The surface this antibody covers is a short helix, together with the neighbouring loops, a bit of strand and a second helical turn, where exposed hydrophobic side chains lie among lysines and acidic residues. It belongs to a MoaD/ThiS family protein from Desulfuromonadales. All the structures and effects here come from computer prediction, and real binding may differ.

The target sequence is: MRVNVRCFGTLEKFQKGTKPWEMPLGATVNEITQIMGVKPDEVKIAFVNHREVPLNTLLHEGDEVGLSPKTGGM

The antibody's variable domains start as: VH: QVQLVESGGGLVKPGGSLRLSCAASGFTFSISIMNWVRQAPGKGLEWVGRIYAKVLDYTTDHAAPVKGRFAISRDDSENTLYLQMNSLKTEDTAVYYCTTWAYDPNSPPGTAFSVWGQGTMVTVSS VL: DIQMTQSPSSLSASVGDRVTITCRAGQSVSSYLNWYQQKPGKAPKLLIYAASKLQSGVPSRFSGSGSGTDFTLTISSLQREDFATYYCQQDSDLWSFGGGTKVEIK

A model of the two together, with the target as the first chain:
């Protein structure tokens, strides 16, 4: 499945291009952090389709994923 | 259980080549960033390089002393990491470790920990 | 390449002593600083990640502090099993390790 990933704030250094990511079926936001090399504790807030979600949230085709180091902001 | 096992070390002459392998089990290898770290006898730890997952096009980074001489690759179907070492020098003599940050599938989401192999010895000597 | 300067290079201490090891980065690494313990003939073991977070299964006598360029590993009450070499490692930009601190028990 394909998802779009955006990193905000201090996590921007982990951003690797702008093309959609090919993720295995059953992947969660946690797998994105592993692929990037972002430690789980560095992500304070994750978004899927503009909604704040836990890191164990399942991903689906076309999802827009955002990772931020800050609660309530970028 | 999560495990990394290095192999392929041995004695090689300066200018020679050697290929190391690192077999992975117990975690999702295909999404993990894999690292090589070496330690010369009686010396400290030195990072050698890393390789990213397929979704990031298997991008690699290398430490300056090995750039152009060492190549990192992986085979996700075999859960195996490789280090190809060419133009070896006596200062490449070290124990070589593979290591990664692994996500424990049996732990709460967001839990990760450092995994190291036991190392394999490479001796570059006349 | 971010240079990591670790001090002291070695120390001797008694069981029960408070031990402090320092690590200085040549430029800011924010909180992307890890501490490892290594015993002879063994692979390194992670103690502290993100400057101050204790890895699961590591005794609470180990603690880390600092951010930016100056970092400290503290062992509050040294035990016999704590004689080892300790390394700091930054993962802010690539990886690099400090030179190590050998802790010897008197």
């Amino acid at each position: 499945m394909r998802v779009n990933v955006r990193c905000f704030g201090t996590l921007e250094k982990f951003q690797k291009g702008t093309k959609p990511w090919e993720m295995p079926l059953g992947a969660t936001v946690n797998e994105i952090t592993q692929i990037m090399g972002v430690k789980p504790d560095e992500v304070k807030i994750a978004f899927v389709n503009h909604r704040e979600v836990p890191l164990n949230t399942l991903l689906h085709e076309g999802d827009e994923v955002g990772l931020s180091p800050k609660t309530g902001g970028m | 259980q999560v495990q990394l096992v290095e192999s392929g070390g041995g004695l090689v002459k300066p200018g020679g080549s050697l290929r190391l392998s690192c077999a992975a089990s117990g975690f999702t290898f295909s999404i993990s960033i894999m690292n090589w770290v070496r330690q010369a006898p009686g010396k400290g730890l030195e990072w050698v390089g890393r390789i990213y997952a397929k979704v990031l096009d298997y991008t690699t980074d290398h430490a300056a002393p090995v750039k152009g001489r060492f190549a990192i690759s992986r085979d996700d179907s075999e859960n195996t990491l490789y280090l190809q070492m060419n133009s070896l020098k006596t200062e490449d003599t070290a124990v070589y470790y593979c290591t990664t940050w692994a996500y424990d599938p049996n732990s709460p989401p967001g839990t990760a920990f450092s995994v190291w192999g036991q190392g394999t010895m490479v001796t570059v000597s006349s | 390449d971010i240079q990591m300067t670790q001090s002291p290079s070695s120390l001797s201490a008694s069981v029960g002593d408070r031990v402090t090891i320092t690590c200085r980065a040549g430029q800011s690494v924010s909180s992307y600083l890890n501490w490892y313990q290594q015993k002879p003939g063994k692979a390194p073991k992670l103690l502290i990640y993100a400057a101050s977070k204790l890895q699961s299964g590591v005794p609470s006598r180990f603690s880390g502090s600092g951010s930016g360029t100056d970092f400290t590993l503290t062992i509050s009450s040294l035990q016999r099993e704590d004689f080892a070499t300790y390394y700091c490692q930054q993962d802010s930009d690539l990886w690099s390790f400090g030179g190590g601190t050998k802790v010897e028990i008197k």

Residues are numbered sequentially along each chain, not by an antibody convention. Each design is compared with the working design, the best one up to that point, which is initially the starting antibody.

What happens with lysine in place of heavy-chain Pro105, in CDR-H3? The design is predicted to bind better. The proline has no consistent contact with the target, whereas the lysine just reaches Glu31 on the target helix. A positive charge near that carboxylate plausibly helps, as might a backbone freed from the proline ring. Although heavy-chain Val55 loses touch with the target's Glu22, this becomes the working design.

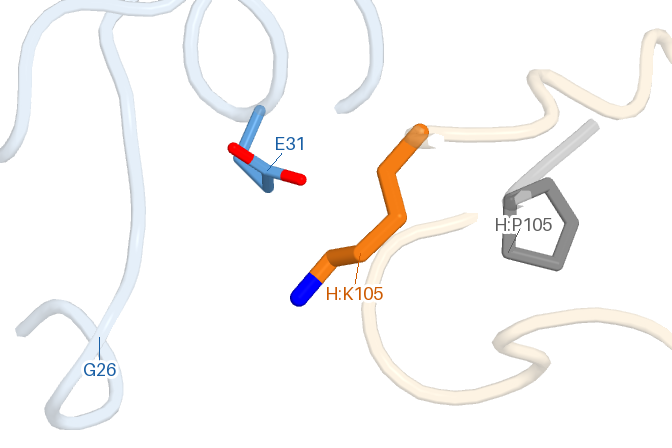
Lysine (orange) in place of heavy-chain Pro105 (gray), with target Gly26 and Glu31 in blue. Only one of the repeated predictions is pictured each time, with dashes for its possible hydrogen bonds; the description keeps to bonds found in a majority of the models.

What about aspartate in place of heavy-chain Lys105? The predicted effect is strongly negative. The light contact with the target's Glu31 gives way to a complex that cannot be modelled reliably. Repulsion between carboxylates is a reasonable guess, but there are no new contacts to check it against. The lysine stays.

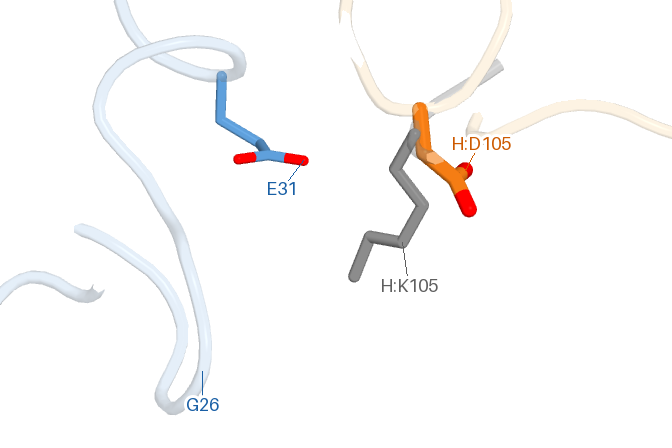
Aspartate in place of heavy-chain Lys105, overlaid on the earlier pose, with target Gly26 and Glu31.

How does CDR-H2 take threonine in place of heavy-chain Val55, with methionine in place of Leu56? This is a much poorer predicted binder. The original pair rests against the target's Trp21 and Ile35, with the leucine also reaching Lys16, but the new pair has no dependable placement. Threonine brings a hydroxyl to an oily patch and methionine is more flexible than leucine; either could be responsible.

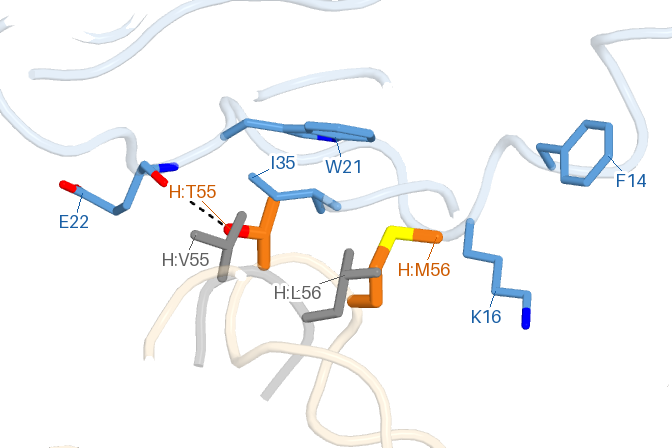
Threonine and methionine in place of heavy-chain Val55 and Leu56, with target Lys16, Trp21 and Ile35.

And phenylalanine in place of both heavy-chain Tyr52 and Leu56? The design is predicted to bind far worse, and it adopts a different pose. Tyr52 had grazed the target's Lys16 and Ile35, whereas Phe52 lies against Glu22, Met23 and Pro24. Phe56 keeps Ile35 but trades Lys16 and Trp21 for Met23, Pro24, Ala27 and Glu31. Finding new neighbours does not by itself make a better interface.

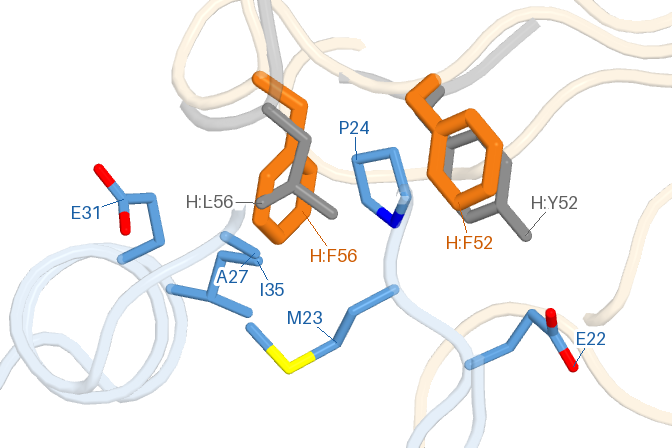
Phenylalanines in place of heavy-chain Tyr52 and Leu56, the old binder overlaid on the new pose, with target Glu22, Met23, Pro24 and Ile35.

What follows from leucine in place of heavy-chain Ile31, in CDR-H1, together with aspartate in place of Lys105? The combination is predicted to be harmful. Leucine meets the target's Glu31, Gln34 and Ile35 just as isoleucine did, while Asp105 sits close to the like-charged Glu31, supporting the earlier guess about repulsion. Light-chain Asp91 gains a backbone hydrogen bond with target Lys13, but light-chain Tyr32 loses its bond to Glu42. The contacts leave unclear why the setback is smaller than with aspartate alone.

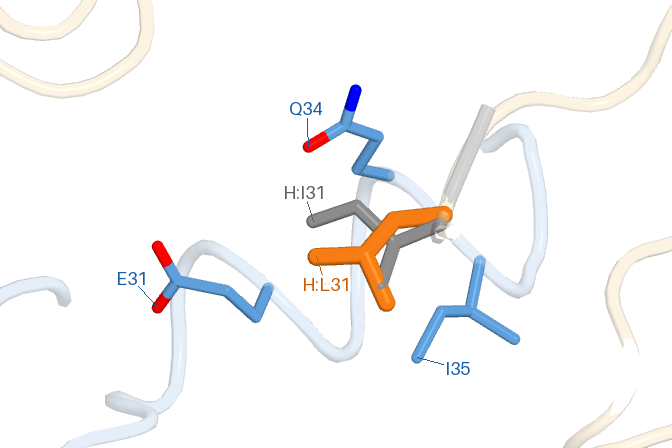
Leucine in place of heavy-chain Ile31, with target Glu31, Gln34 and Ile35.

Suppose we put tryptophan in place of heavy-chain Tyr103, in CDR-H3, and serine in place of light-chain Asp91? The result is a poorer predicted binder. The tyrosine lay against the target's Gln34 and Pro40 and hydrogen-bonded to the Val38 backbone; tryptophan keeps Gln34 but bonds to Glu31 instead. Serine gives up the aspartate's salt bridge with target Lys39. The pose shifts, with heavy-chain Trp101 also leaving Lys39 and heavy-chain Asp57 gaining a salt bridge to Lys16. Either swap could account for the decline.

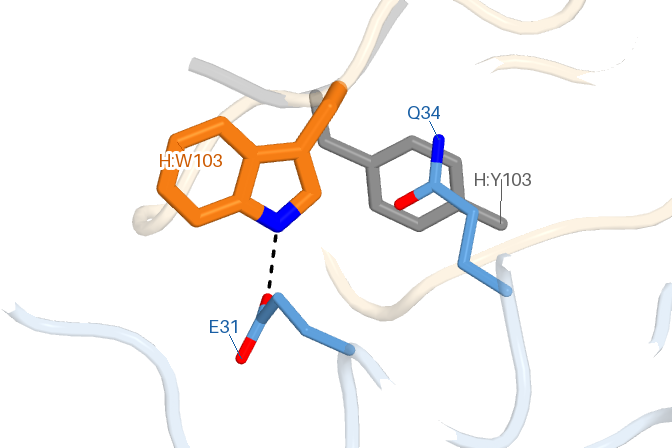
Tryptophan in place of heavy-chain Tyr103, the old binder overlaid on the new pose, with target Glu31 and Gln34.

What comes of glutamine in place of heavy-chain Asp57 and asparagine in place of Lys105? Predicted binding is much worse. Asp57 had formed a salt bridge with the target's Lys19, and Lys105 lay near Glu31; with neutral amides at both positions, no trustworthy pose emerges. Lost charge complementarity is a likely cause, though we cannot divide the blame.

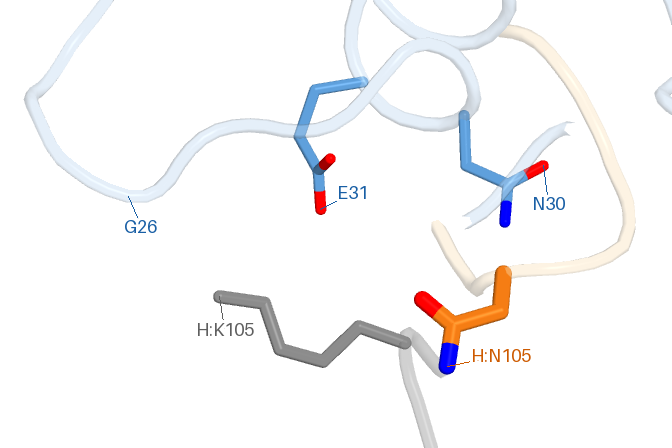
Asparagine in place of heavy-chain Lys105, overlaid on the earlier pose, with target Gly26, Asn30 and Glu31.

How about glutamine in place of heavy-chain Ile31, on its own? This swap is predicted to be very harmful. Glutamine touches the same target residues, Glu31, Gln34 and Ile35, so the contacts do not explain the drop. Perhaps a flexible polar amide covers Ile35 less favorably than a compact hydrocarbon does.

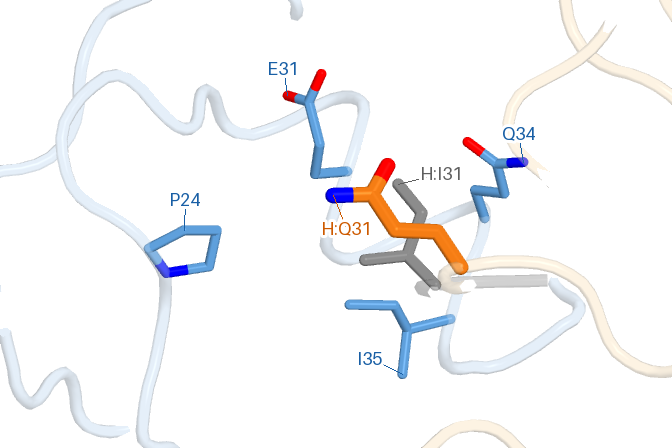
Glutamine in place of heavy-chain Ile31, with target Pro24, Glu31, Gln34 and Ile35.

Where do we land with leucine in place of heavy-chain Ile33 and tyrosine in place of Leu56? The predicted effect is large and negative. Ile33 had skimmed the target from Gln34 to Gly37, and Leu56 had nestled against Lys16, Trp21 and Ile35. Afterwards the antibody cannot be placed with any certainty. Position 56 may be particular about shape, but each swap there has come with another.

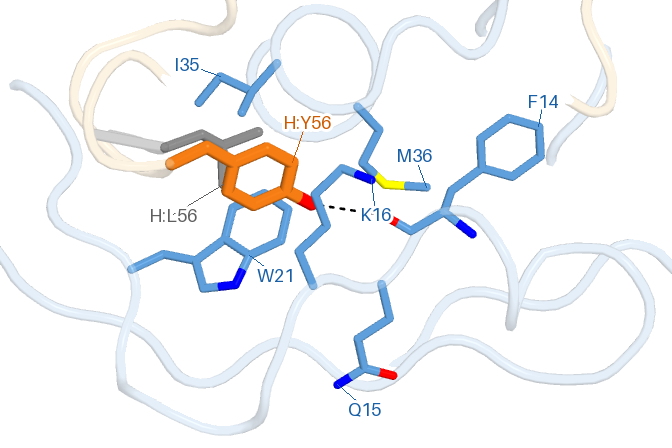
Tyrosine in place of heavy-chain Leu56, with target Phe14, Lys16, Trp21 and Ile35.

What does leucine in place of heavy-chain Tyr103 do? The design is predicted to bind worse. Leucine keeps the contact with the target's Gln34, but misses Pro40 and has no hydroxyl to offer the Val38 backbone. A new hydrogen bond from light-chain Ser92 to target Lys13 apparently does not compensate. Tyrosine's reach and polar tip both seem useful here.

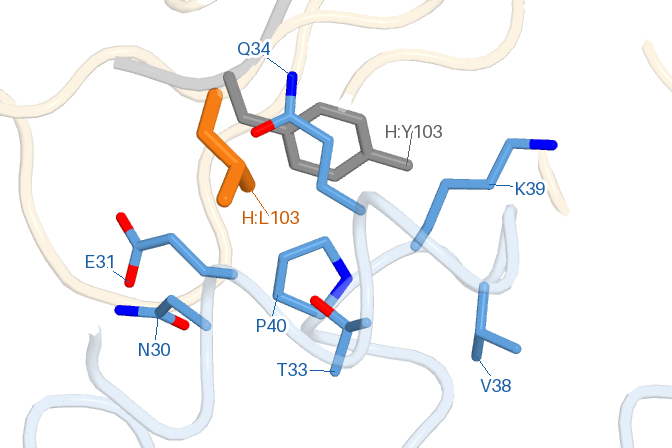
Leucine in place of heavy-chain Tyr103, with target Gln34, Val38 and Pro40.

What if we put proline in place of heavy-chain Val55 and valine in place of Pro109? We get a better predicted binder. Pro55 retains the valine's contacts with the target's Trp21 and Ile35, while Val109, in CDR-H3, still brushes Leu55 but no longer Pro40. The gains come elsewhere in the heavy chain: Ile33 settles against target Ile35, and Trp101 and Asp104 make backbone hydrogen bonds with Gln34 and Asn30, respectively. Moving prolines may help the loops seat, though neither swap can claim the credit alone. Both join Lys105 in the working design.

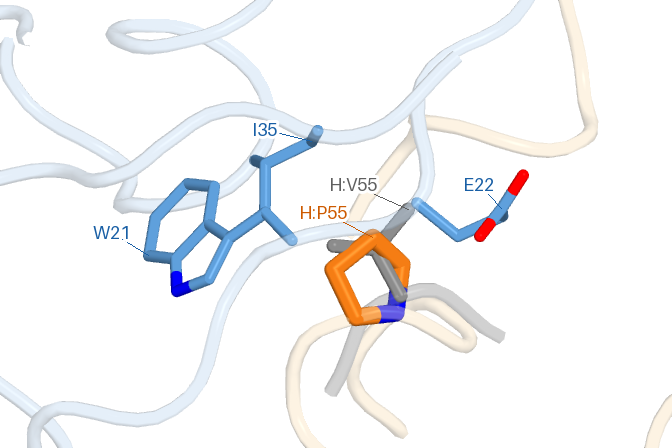
Proline in place of heavy-chain Val55, with target Trp21, Glu22 and Ile35.

How does aspartate fare in place of heavy-chain Tyr52? The predicted effect is negative. Tyrosine lightly touched the target's Lys16 and Ile35; aspartate only grazes Lys16 and forms no salt bridge. Heavy-chain Arg50 now lies near that same lysine, which may be repulsive, and light-chain Tyr32 loses its hydrogen bond to target Glu42. Placing an acid near a lysine does not guarantee a useful pair.

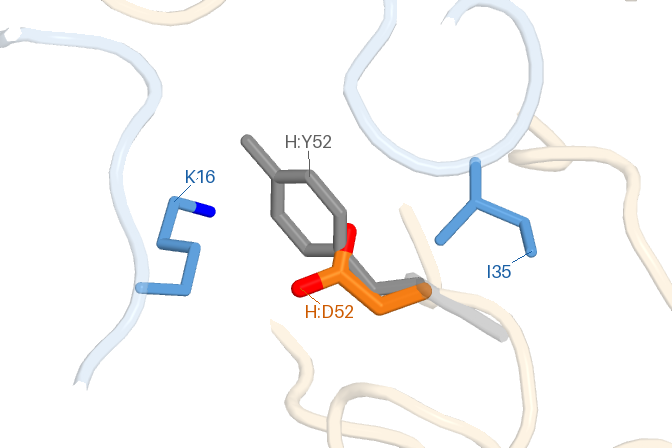
Aspartate in place of heavy-chain Tyr52, with target Lys16 and Ile35.

What about histidine in place of heavy-chain Leu56, along with arginine in place of Ser107? This design is predicted to bind much worse. Histidine keeps the target's Lys16, Trp21 and Ile35 and adds Met36, though it is more polar than leucine. In CDR-H3, the serine's backbone hydrogen bond with target Asn30 disappears, and arginine finds no lasting partner. Heavy-chain Asp104 also loses its bond with Asn30, and Lys105 its backbone hydrogen bonds with target Gly26 and Thr28, suggesting a disturbed loop.

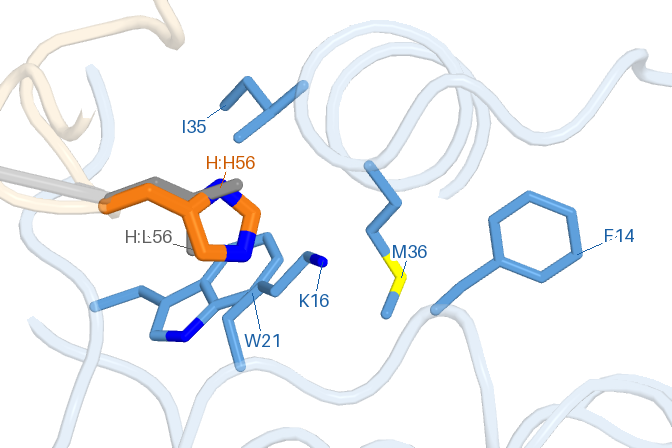
Histidine in place of heavy-chain Leu56, with target Lys16, Trp21, Ile35 and Met36.

What results from isoleucine in place of heavy-chain Tyr103 and glycine in place of Val109? The pair is predicted to be harmful. In the working design, the tyrosine lies along the target's Thr33 and Gln34 and bonds to the Val38 backbone. Isoleucine meets Asn30, Gln34 and Pro40 but cannot make that bond. Glycine skims target Pro40 as well as the Leu55 that valine touched, while light-chain Tyr32 comes away from Lys13 and Phe14.

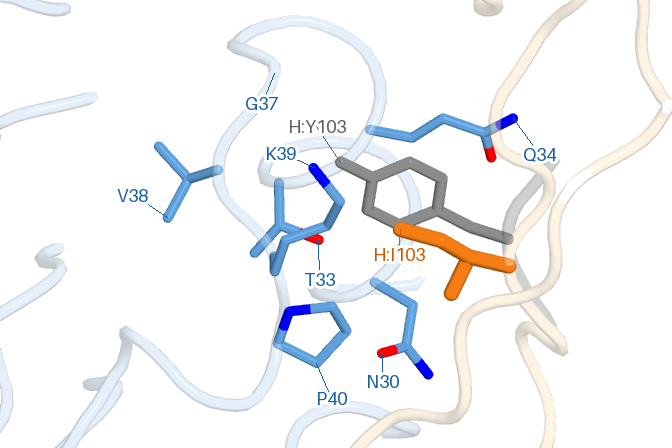
Isoleucine in place of heavy-chain Tyr103, with target Asn30, Thr33, Gln34, Val38 and Pro40.

And isoleucine in place of heavy-chain Tyr103, with Val109 left alone? It too is a poorer predicted binder, so the glycine is not needed for a decline. Isoleucine again meets the target's Asn30, Gln34 and Pro40, and heavy-chain Ile33 slips off target Ile35. Every replacement for this tyrosine loses the bond to the Val38 backbone, which suggests that the bond matters.

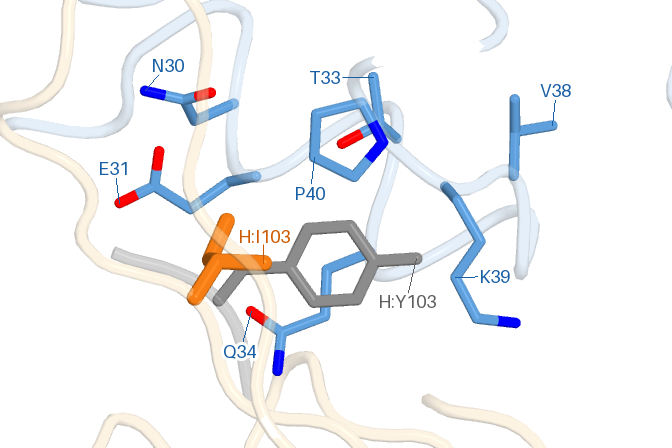
Isoleucine alone in place of heavy-chain Tyr103, with target Thr33, Gln34, Val38 and Pro40.

What does arginine in place of heavy-chain Ser107 do by itself? Predicted binding is worse. Arginine again forfeits the serine's bond with target Asn30 without gaining a steady contact. In the heavy chain, Asp104 lets go of target Asn30, Lys105 of Gly26 and Tyr103 of Thr33, so the small serine probably helps the loop lie against the target. The drop is smaller than when His56 came along, implying that the histidine adds a cost of its own.

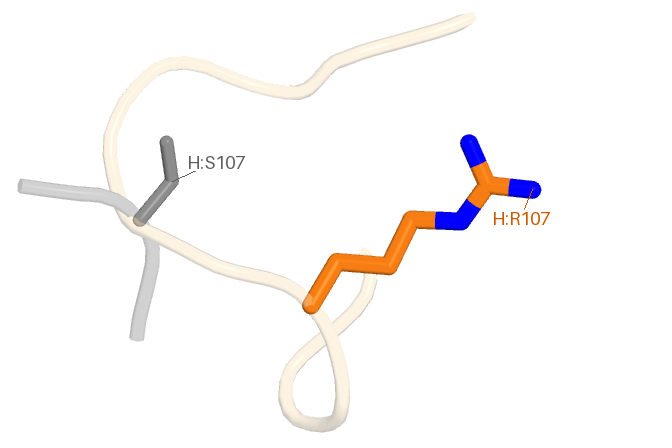
Arginine in place of heavy-chain Ser107, the old binder overlaid on the new pose, with no target residue near enough to be drawn.

The best design overall therefore carries lysine in place of heavy-chain Pro105, proline in place of Val55 and valine in place of Pro109. It is predicted to bind far better than the starting antibody, with a confidently modelled interface.

Its sequence is: VH: QVQLVESGGGLVKPGGSLRLSCAASGFTFSISIMNWVRQAPGKGLEWVGRIYAKPLDYTTDHAAPVKGRFAISRDDSENTLYLQMNSLKTEDTAVYYCTTWAYDKNSPVGTAFSVWGQGTMVTVSS VL: DIQMTQSPSSLSASVGDRVTITCRAGQSVSSYLNWYQQKPGKAPKLLIYAASKLQSGVPSRFSGSGSGTDFTLTISSLQREDFATYYCQQDSDLWSFGGGTKVEIK

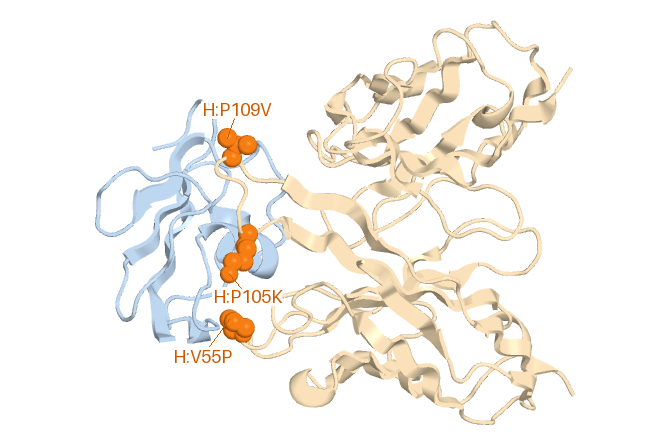
The whole final complex, with the target pale blue, the binder pale orange and the side chains that differ from the start as orange spheres.

So what does this target want from a binder? Around its Trp21 and Ile35, the predictions favor nonpolar side chains of modest size: heavy-chain Ile31, Ile33, Pro55 and Leu56, with Tyr52 kept alongside. Along the helix, they favor heavy-chain Tyr103 reaching the target's Val38 backbone, Lys105 beside Glu31, and a small Ser107 in a loop that makes backbone hydrogen bonds with Asn30. Heavy-chain Trp101 and light-chain Tyr32 also contribute contacts, but are never varied. The salt bridges from heavy-chain Asp57 to target Lys19 and from light-chain Asp91 to Lys39 look worth keeping, though each is tested only alongside another swap.

In the heavy chain, the predictions argue against an acid at 52 or 105, glutamine at 31, an aliphatic residue at 103 and arginine at 107, and more tentatively against rings at 56. Above all, they favor side chains that suit their own patch of the target while leaving the neighbouring loop contacts intact.